# Mutating an antibody Fv against a bacterial nucleotidyltransferase domain-containing protein

The target is a bacterial nucleotidyltransferase domain-containing protein.

Target sequence: MMYGLTDKQLVQIRQVLSRTPRLERAILFGSRAKGTNHPGSDVDLALFGESFALRDRFRLDNDLDDLDLPFTFDLLLYDQLTNPALRDHIDRVGVTLYEQTS

Starting Fv, numbered sequentially along each chain: VH: QVQLVQSGAEVKKPGASVKVSCKASGYTFTKSYLHWVRQAPGQGLEWMGRIYPNDGYTKYAPRLQDRVTMTRDTSTSTVYMELSSLRSEDTAVYYCARYSKDDGGSIHVWGQGTTVTVSS VL: DVVMTQSPLSLPVTLGQPASISCKSSQSLEDIDGYIFLNWFQQRPGQSPRRLIYKGSNRASGVPDRFSGSGSGTDFTLKISRVEAEDVGVYYCMQELEGPRTFGQGTRLEIK

Predicted starting complex, target first:
Amino acid sequence: MMYGLTDKQLVQIRQVLSRTPRLERAILFGSRAKGTNHPGSDVDLALFGESFALRDRFRLDNDLDDLDLPFTFDLLLYDQLTNPALRDHIDRVGVTLYEQTS
Amino acid sequence: QVQLVQSGAEVKKPGASVKVSCKASGYTFTKSYLHWVRQAPGQGLEWMGRIYPNDGYTKYAPRLQDRVTMTRDTSTSTVYMELSSLRSEDTAVYYCARYSKDDGGSIHVWGQGTTVTVSS
Amino acid sequence: DVVMTQSPLSLPVTLGQPASISCKSSQSLEDIDGYIFLNWFQQRPGQSPRRLIYKGSNRASGVPDRFSGSGSGTDFTLKISRVEAEDVGVYYCMQELEGPRTFGQGTRLEIK
């Protein structure tokens, strides 16, 4: 079990991320990345991709929701962040959950 | 106004390395990907790779990946492209270009180009 | 890698006449939502490339309305309705959908 997720849950999440068009990286942050999470904690993902847009995030939201997991996802576009503290947090404690191989 | 200003022309011998700089201004440097594209004399355009200046994350064209390195210095808003083990076929004009998400996203602003000549 | 093939490679045109440049990709440049990841650039002699058309058909700011882009799937066209002297140069298509960015070979437009 990693980041408070079962192996099955992690595989399911990574499979959705891997088939998401234009997604280059997904960085886990927040309590699950720090190891301070509880079972109901959100899965917080910072999304990277030069061509990855808001419409792609919306589609990814729906695909992750369709997994019917016992927690929710908080997805954000890294290159649109305006909060310096949140950016610093992601940069310092973020863990790569997905990276596009090609 | 967005500008990309590149370093001056270089003459190199085969086997050497070259490092070309691209200084950006007029936008938040860390928020836009920068690309490198080269053009051999009388030839078309060849994409070399890109860098995300925020964290230095790179992707390179597979054909060049063993010889190209892209870096950045956020304190000077400058990206560098280094090409090693130079050959005569590396003689080209080297461009940096900014990807902009404005108006739907594409490579938009180009630097003035840097001529690199590789001759024995 | 996605292969981009332009035709013709050389295009002599009488001033004031239309011009048409074809660009074909080895795979579809449409995403699942139907957006097109095909751009056109103009390179005048001695200059850096300049963006003309993005996302298949959208004219970039400052580009005259005599330029238009069209196409879908694997077949794309750049048209100039009436060629002017300033249009001399090389025209490139480029795909931004998948893998390394790739360009067509270029079409050299000249006034005959």
């Amino acid at each position: 079990m990693m980041y408070g997720l079962t192996d099955k849950q992690l595989v399911q999440i990574r499979q959705v991320l891997s088939r998401t068009p234009r997604l280059e990286r997904a960085i886990l942050f927040g309590s699950r990345a720090k190891g301070t999470n509880h079972p109901g904690s959100d899965v917080d993902l910072a999304l990277f991709g030069e061509s990855f847009a808001l419409r792609d995030r919306f589609r990814l939201d729906n695909d992750l929701d369709d997994l019917d997991l016992p927690f929710t996802f908080d997805l954000l576009l890294y290159d649109q962040l305006t909060n310096p503290a949140l950016r610093d947090h992601i940069d310092r404690v973020g863990v790569t959950l997905y990276e596009q191989t090609s | 106004q967005v500008q990309l200003v590149q370093s001056g022309a270089e003459v190199k011998k085969p086997g050497a390395s070259v490092k070309v700089s691209c200084k950006a201004s007029g936008y938040t440097f860390t928020k836009s990907y920068l690309h490198w594209v080269r053009q051999a004399p009388g030839q078309g355009l060849e994409w070399m790779g890109r860098i995300y200046p925020n964290d230095g994350y790179t992707k390179y064209a597979p054909r060049l990946q063993d010889r190209v390195t892209m870096t950045r210095d956020t304190s000077t808003s400058t990206v560098y492209m280094e090409l090693s083990s130079l050959r005569s076929e590396d003689t080209a004009v080297y461009y940096c270009a900014r990807y902009s998400k404005d108006d739907g996203g594409s490579i938009h602003v180009w630097g003035q180009g840097t001529t690199v000549t590789v001759s024995s | 890698d996605v292969v981009m093939t332009q035709s013709p490679l050389s295009l002599p045109v009488t001033l004031g006449q239309p011009a048409s440049i074809s660009c074909k990709s080895s795979q579809s440049l449409e995403d699942i939502d139907g957006y097109i990841f095909l751009n056109w650039f103009q390179q005048r002699p001695g200059q850096s490339p300049r963006r003309l058309i993005y996302k298949g058909s959208n004219r970039a700011s400052g580009v005259p309305d005599r330029f238009s882009g069209s196409g879908s799937g694997t077949d794309f066209t750049l048209k100039i309705s009436r060629v002017e002297a300033e249009d001399v140069g090389v025209y490139y298509c480029m795909q931004e959908l998948e893998g390394p960015r790739t360009f067509g070979q270029g079409t050299r437009l000249e006034i005959k």

All structures here are computer models, and every effect on binding is predicted from them rather than measured.

## VL I32R

The first mutant places arginine in CDR-L1, where VL I32 only grazes target R59. Predicted binding is essentially unchanged, and the starting design remains the current lead. The arginine forms a salt bridge with target D63 but also lies against the positive R59, so attraction and repulsion may cancel.

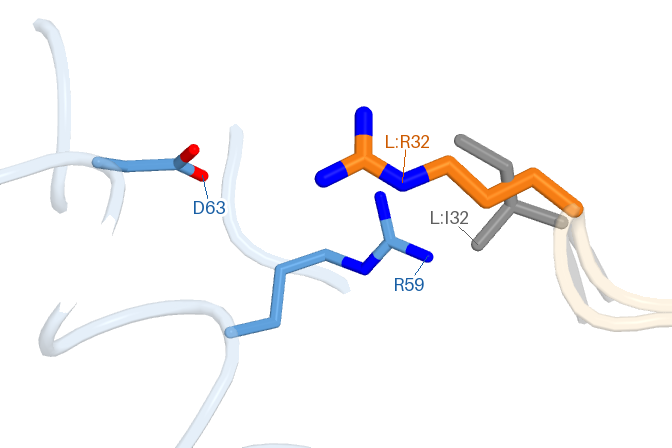
VL I32R beside target R59 and D63, with the old side chain gray, the new one orange and target residues blue. Dashes in these pictures mark polar contacts in a single prediction; only those that persist from model to model count as bonds in the text.

## VH Y99Q and VH K101F

In CDR-H3, VH Y99 rests on target E50 and hydrogen-bonds to S51, while VH K101 bonds to the backbone of target F52 and pairs with D79. With glutamine and phenylalanine in their places, computed binding goes down sharply. The mutant cannot be placed reliably on the target. Lost polar contacts are a plausible cause, but the two mutations cannot be separated.

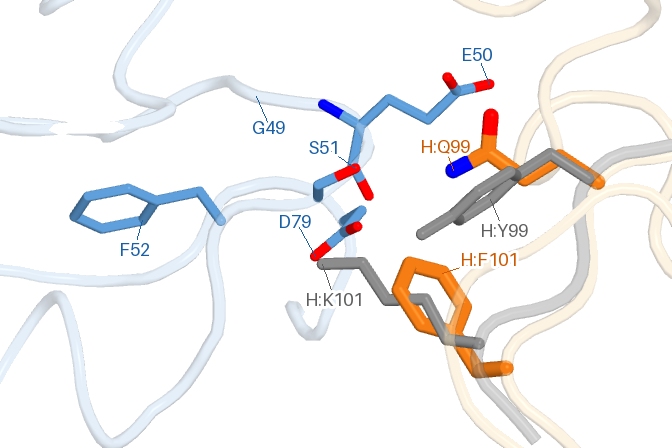
VH Y99Q and VH K101F with target G49, E50, S51, F52 and D79.

## VH K101L and VL R101Y

Leucine replaces the same lysine, and tyrosine replaces VL R101, a CDR-L3 residue salt-bridged to target E50. The result is a large predicted loss, with no dependable binding geometry. Removing two positive partners of target carboxylates probably costs more than neutral side chains can repay.

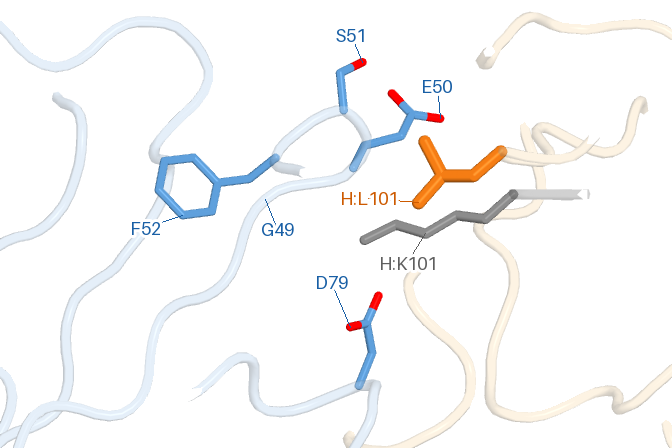
VH K101L with target G49, E50, S51, F52 and D79.

## VL R101S

Here VL R101, the partner of target E50, is the only residue changed. The serine mutant scores far below the current lead, and its position on the target is uncertain. Serine has neither the reach nor the charge of arginine, which suggests that this salt bridge anchors the interface.

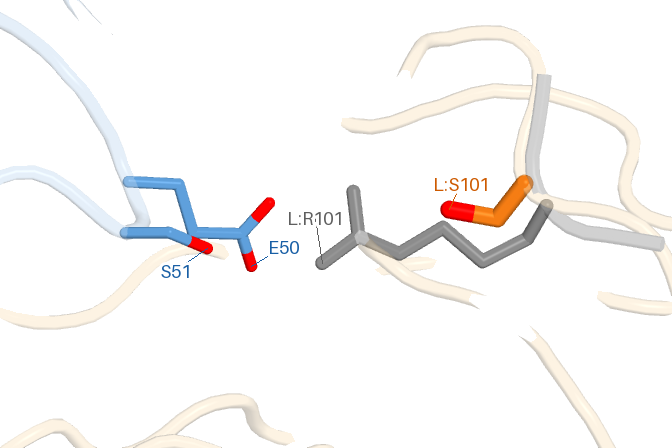
VL R101S with target E50 and S51.

## VH K101L

The leucine mutation now appears alone, removing the amine that engages target F52 and D79. Predicted binding is reduced, though less than when VL R101Y accompanies it. Leucine merely brushes target E50, and VH R50 stops packing against that glutamate. The site appears to need a charged hydrogen-bond donor, which a hydrocarbon cannot supply.

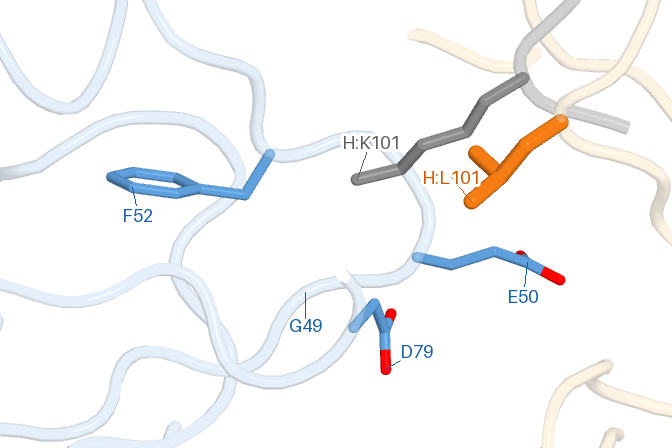
VH K101L with target G49, E50, F52 and D79.

## VH K101I

Isoleucine, a β-branched residue, takes the lysine's place between target F52 and D79. Computed binding goes down. The new side chain makes only glancing contact with target E50 and D79. As both leucine and isoleucine fall short, the missing polar bonds are a likelier cause than the position of the branch.

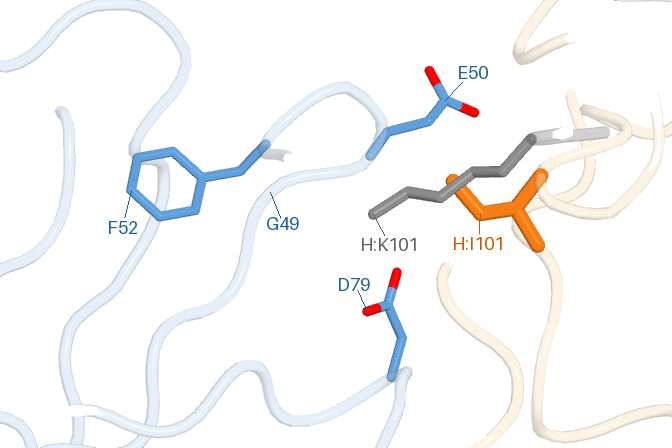
VH K101I with target G49, E50, F52 and D79.

## VH Y33F and VH Y52R

VH Y33 in CDR-H1, which lies against target E50, loses its hydroxyl, and VH Y52 in CDR-H2, which meets target F48 and Y78, becomes arginine. Predicted binding is greatly reduced, and no trustworthy complex emerges. Arginine may suit the aromatic patch poorly, or the hydroxyl may matter; this mutant cannot distinguish the two.

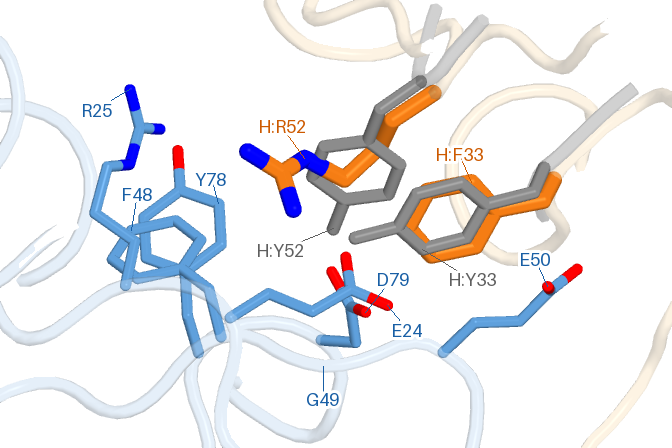
VH Y33F and VH Y52R with target E24, R25, F48, G49, E50, Y78 and D79.

## VH K101N and VL R101N

Asparagine replaces both VH K101 and VL R101, the respective partners of target D79 and E50. A large predicted loss follows, leaving the binding mode unresolved. Polarity alone seems insufficient, as short neutral amides cannot reproduce the salt bridges of long cationic side chains.

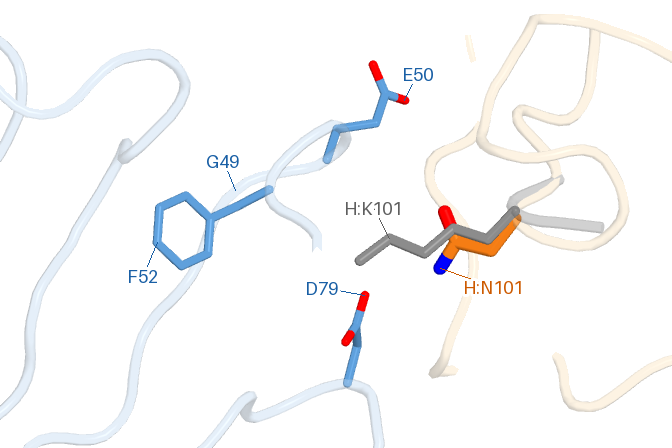
VH K101N with target G49, E50, F52 and D79.

## VH Y99F and VL D31R

This mutant removes the hydroxyl of VH Y99, the hydrogen-bond partner of target S51, and reverses the charge of VL D31, which pairs with target R22 and R55 from CDR-L1. It scores far below the current lead, still the starting design. Its contacts cannot be modelled with confidence. An arginine facing two others should be repelled, although the lost hydrogen bond may also contribute.

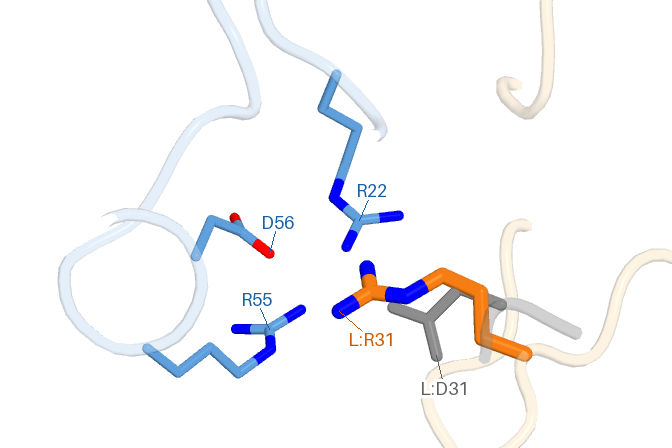
VL D31R with target R22, R55 and D56.

## VH S32D

VH S32 in CDR-H1 has no persistent contact with the target. With aspartate here, computed binding goes up, and the mutant becomes the current lead. The aspartate makes no lasting contact either, so the contacts do not explain the gain.

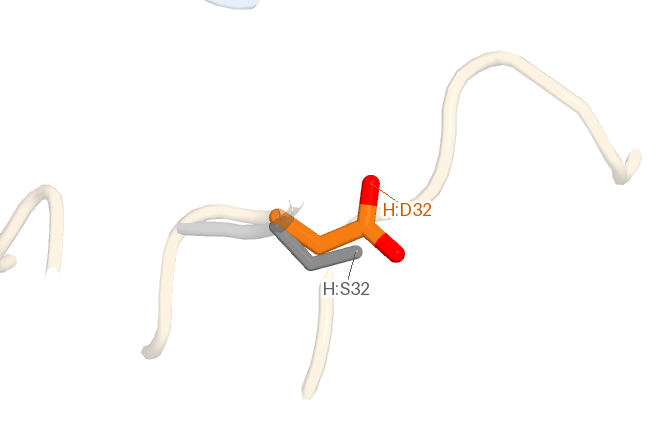
VH S32D, with no target residue near enough to be drawn.

## VH N54S

VH N54 in CDR-H2 both leans on target Y78 and hydrogen-bonds to it. Serine brings a predicted gain and joins VH S32D in the current lead. It keeps the hydrogen bond while giving up the packing, so a smaller side chain may make the same bond with less crowding.

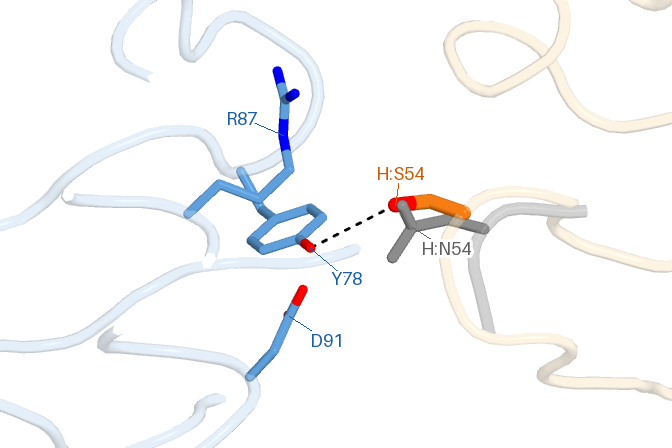
VH N54S with target Y78, R87 and D91.

## VH K101Y

In the current lead, VH K101 bonds to the backbone of target G49 and F52 and lies along D79, forming a salt bridge. Tyrosine sends computed binding steeply down, and the mutant has no well-defined placement. Like leucine and isoleucine it lacks the charge, and its bulky ring may also crowd the target loop.

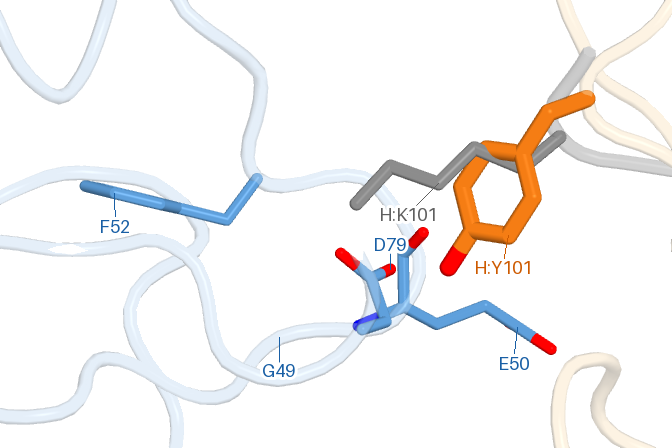
VH K101Y with target G49, E50, F52 and D79.

## VL I32R and VL G99F

Arginine at VL position 32 is now combined with phenylalanine in place of VL G99 in CDR-L3. Neither original residue touches the target consistently in the current lead. Predicted binding is improved, and both mutations are carried forward.

VL F99 settles against target E24, while VL R32 sits near the like-charged target R59. Elsewhere, VH Y33 gains packing with target G49 and VH K59 with target E24, and VH Y99 recovers the hydrogen bond to target S51 seen in the starting design. Because VL I32R alone makes little difference in the earlier background, the added ring is the likelier source of the gain, though it is not tested separately.

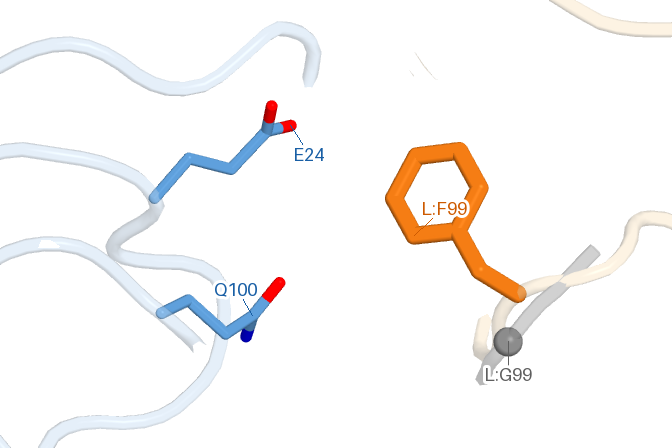
VL G99F with target E24 and Q100.

## VH Y57A

Alanine truncates VH Y57, a CDR-H2 residue that lies across target R25 and E99 and hydrogen-bonds to the latter. The mutant scores about level with the current lead and is not retained. Alanine scarcely reaches target R25, and other contacts shift. VH Y33 leaves target G49 to pack and hydrogen-bond with D79, VH Y99 trades target S51 for the E50 backbone, and VH R50 loses its salt bridge to target E50. The new contacts may offset the losses, or the ring may contribute little.

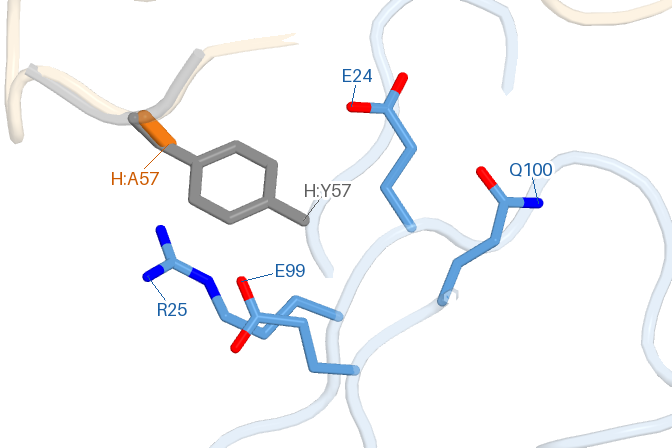
VH Y57A with target E24, R25, E99 and Q100.

## VL Y35R

VL Y35 in CDR-L1 rests against target R55. Changing it to arginine leaves computed binding about where it was, so the current lead stands. The arginine pairs with target D56 but comes close to R22 and R55, while VL D31 gains packing against target R22. The new salt bridge probably does no more than balance the repulsion and the lost ring contact.

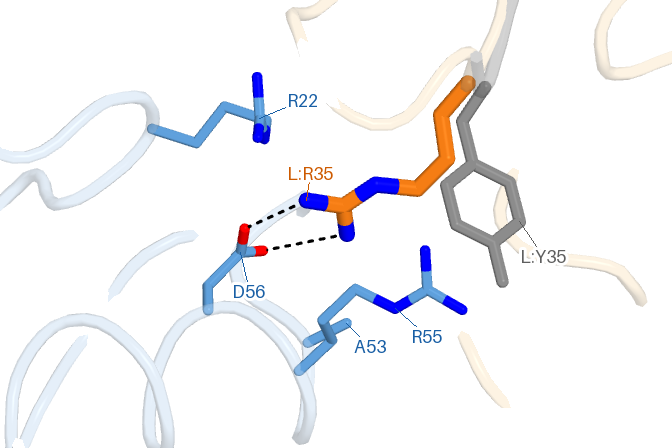
VL Y35R with target R22, A53, R55 and D56.

## The design with VH S32D, VH N54S, VL I32R and VL G99F

The best design carries these four mutations. Its predicted binding is far above that of the starting Fv, and its interface is modelled with confidence.

Final sequence: VH: QVQLVQSGAEVKKPGASVKVSCKASGYTFTKDYLHWVRQAPGQGLEWMGRIYPSDGYTKYAPRLQDRVTMTRDTSTSTVYMELSSLRSEDTAVYYCARYSKDDGGSIHVWGQGTTVTVSS VL: DVVMTQSPLSLPVTLGQPASISCKSSQSLEDRDGYIFLNWFQQRPGQSPRRLIYKGSNRASGVPDRFSGSGSGTDFTLKISRVEAEDVGVYYCMQELEFPRTFGQGTRLEIK

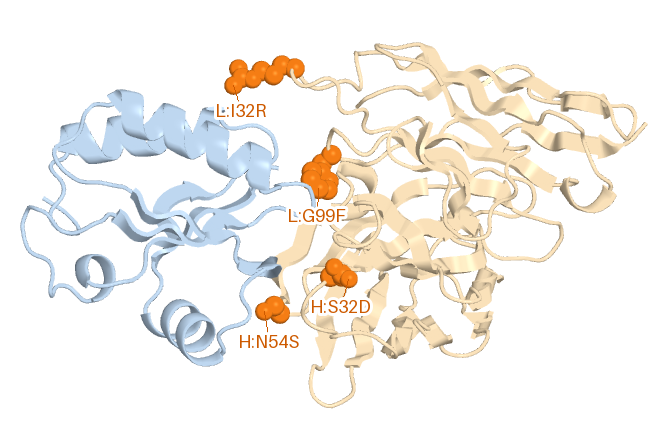
The whole final complex, with the target pale blue, the binder pale orange and the side chains that differ from the start as orange spheres.

Above all, the predictions favor long, positive side chains facing target E50 and D79. VL R101 and VH R50 pair with E50, which VH Y33, H35 and Y99 also surround, while VH K101 links D79 to the backbone of target G49 and F52. Every mutant that neutralizes VH K101 or VL R101 loses predicted binding, so aliphatic, aromatic and short polar replacements are best avoided there.

Around this core, the favored design sets VL D31 and D33 against the basic patch of target R22, R55 and R59, and aromatic VH Y52 against target F48 and Y78, although no single mutation tests these pairings. The predictions also favor a small hydrogen-bonding residue at VH 54, aspartate at VH 32 for reasons that remain unclear, and probably a ring at VL 99 beside target E24. VH 57 tolerates losing its ring, and an added arginine near the target's own arginines brings no predicted gain by itself, even when it finds a salt bridge.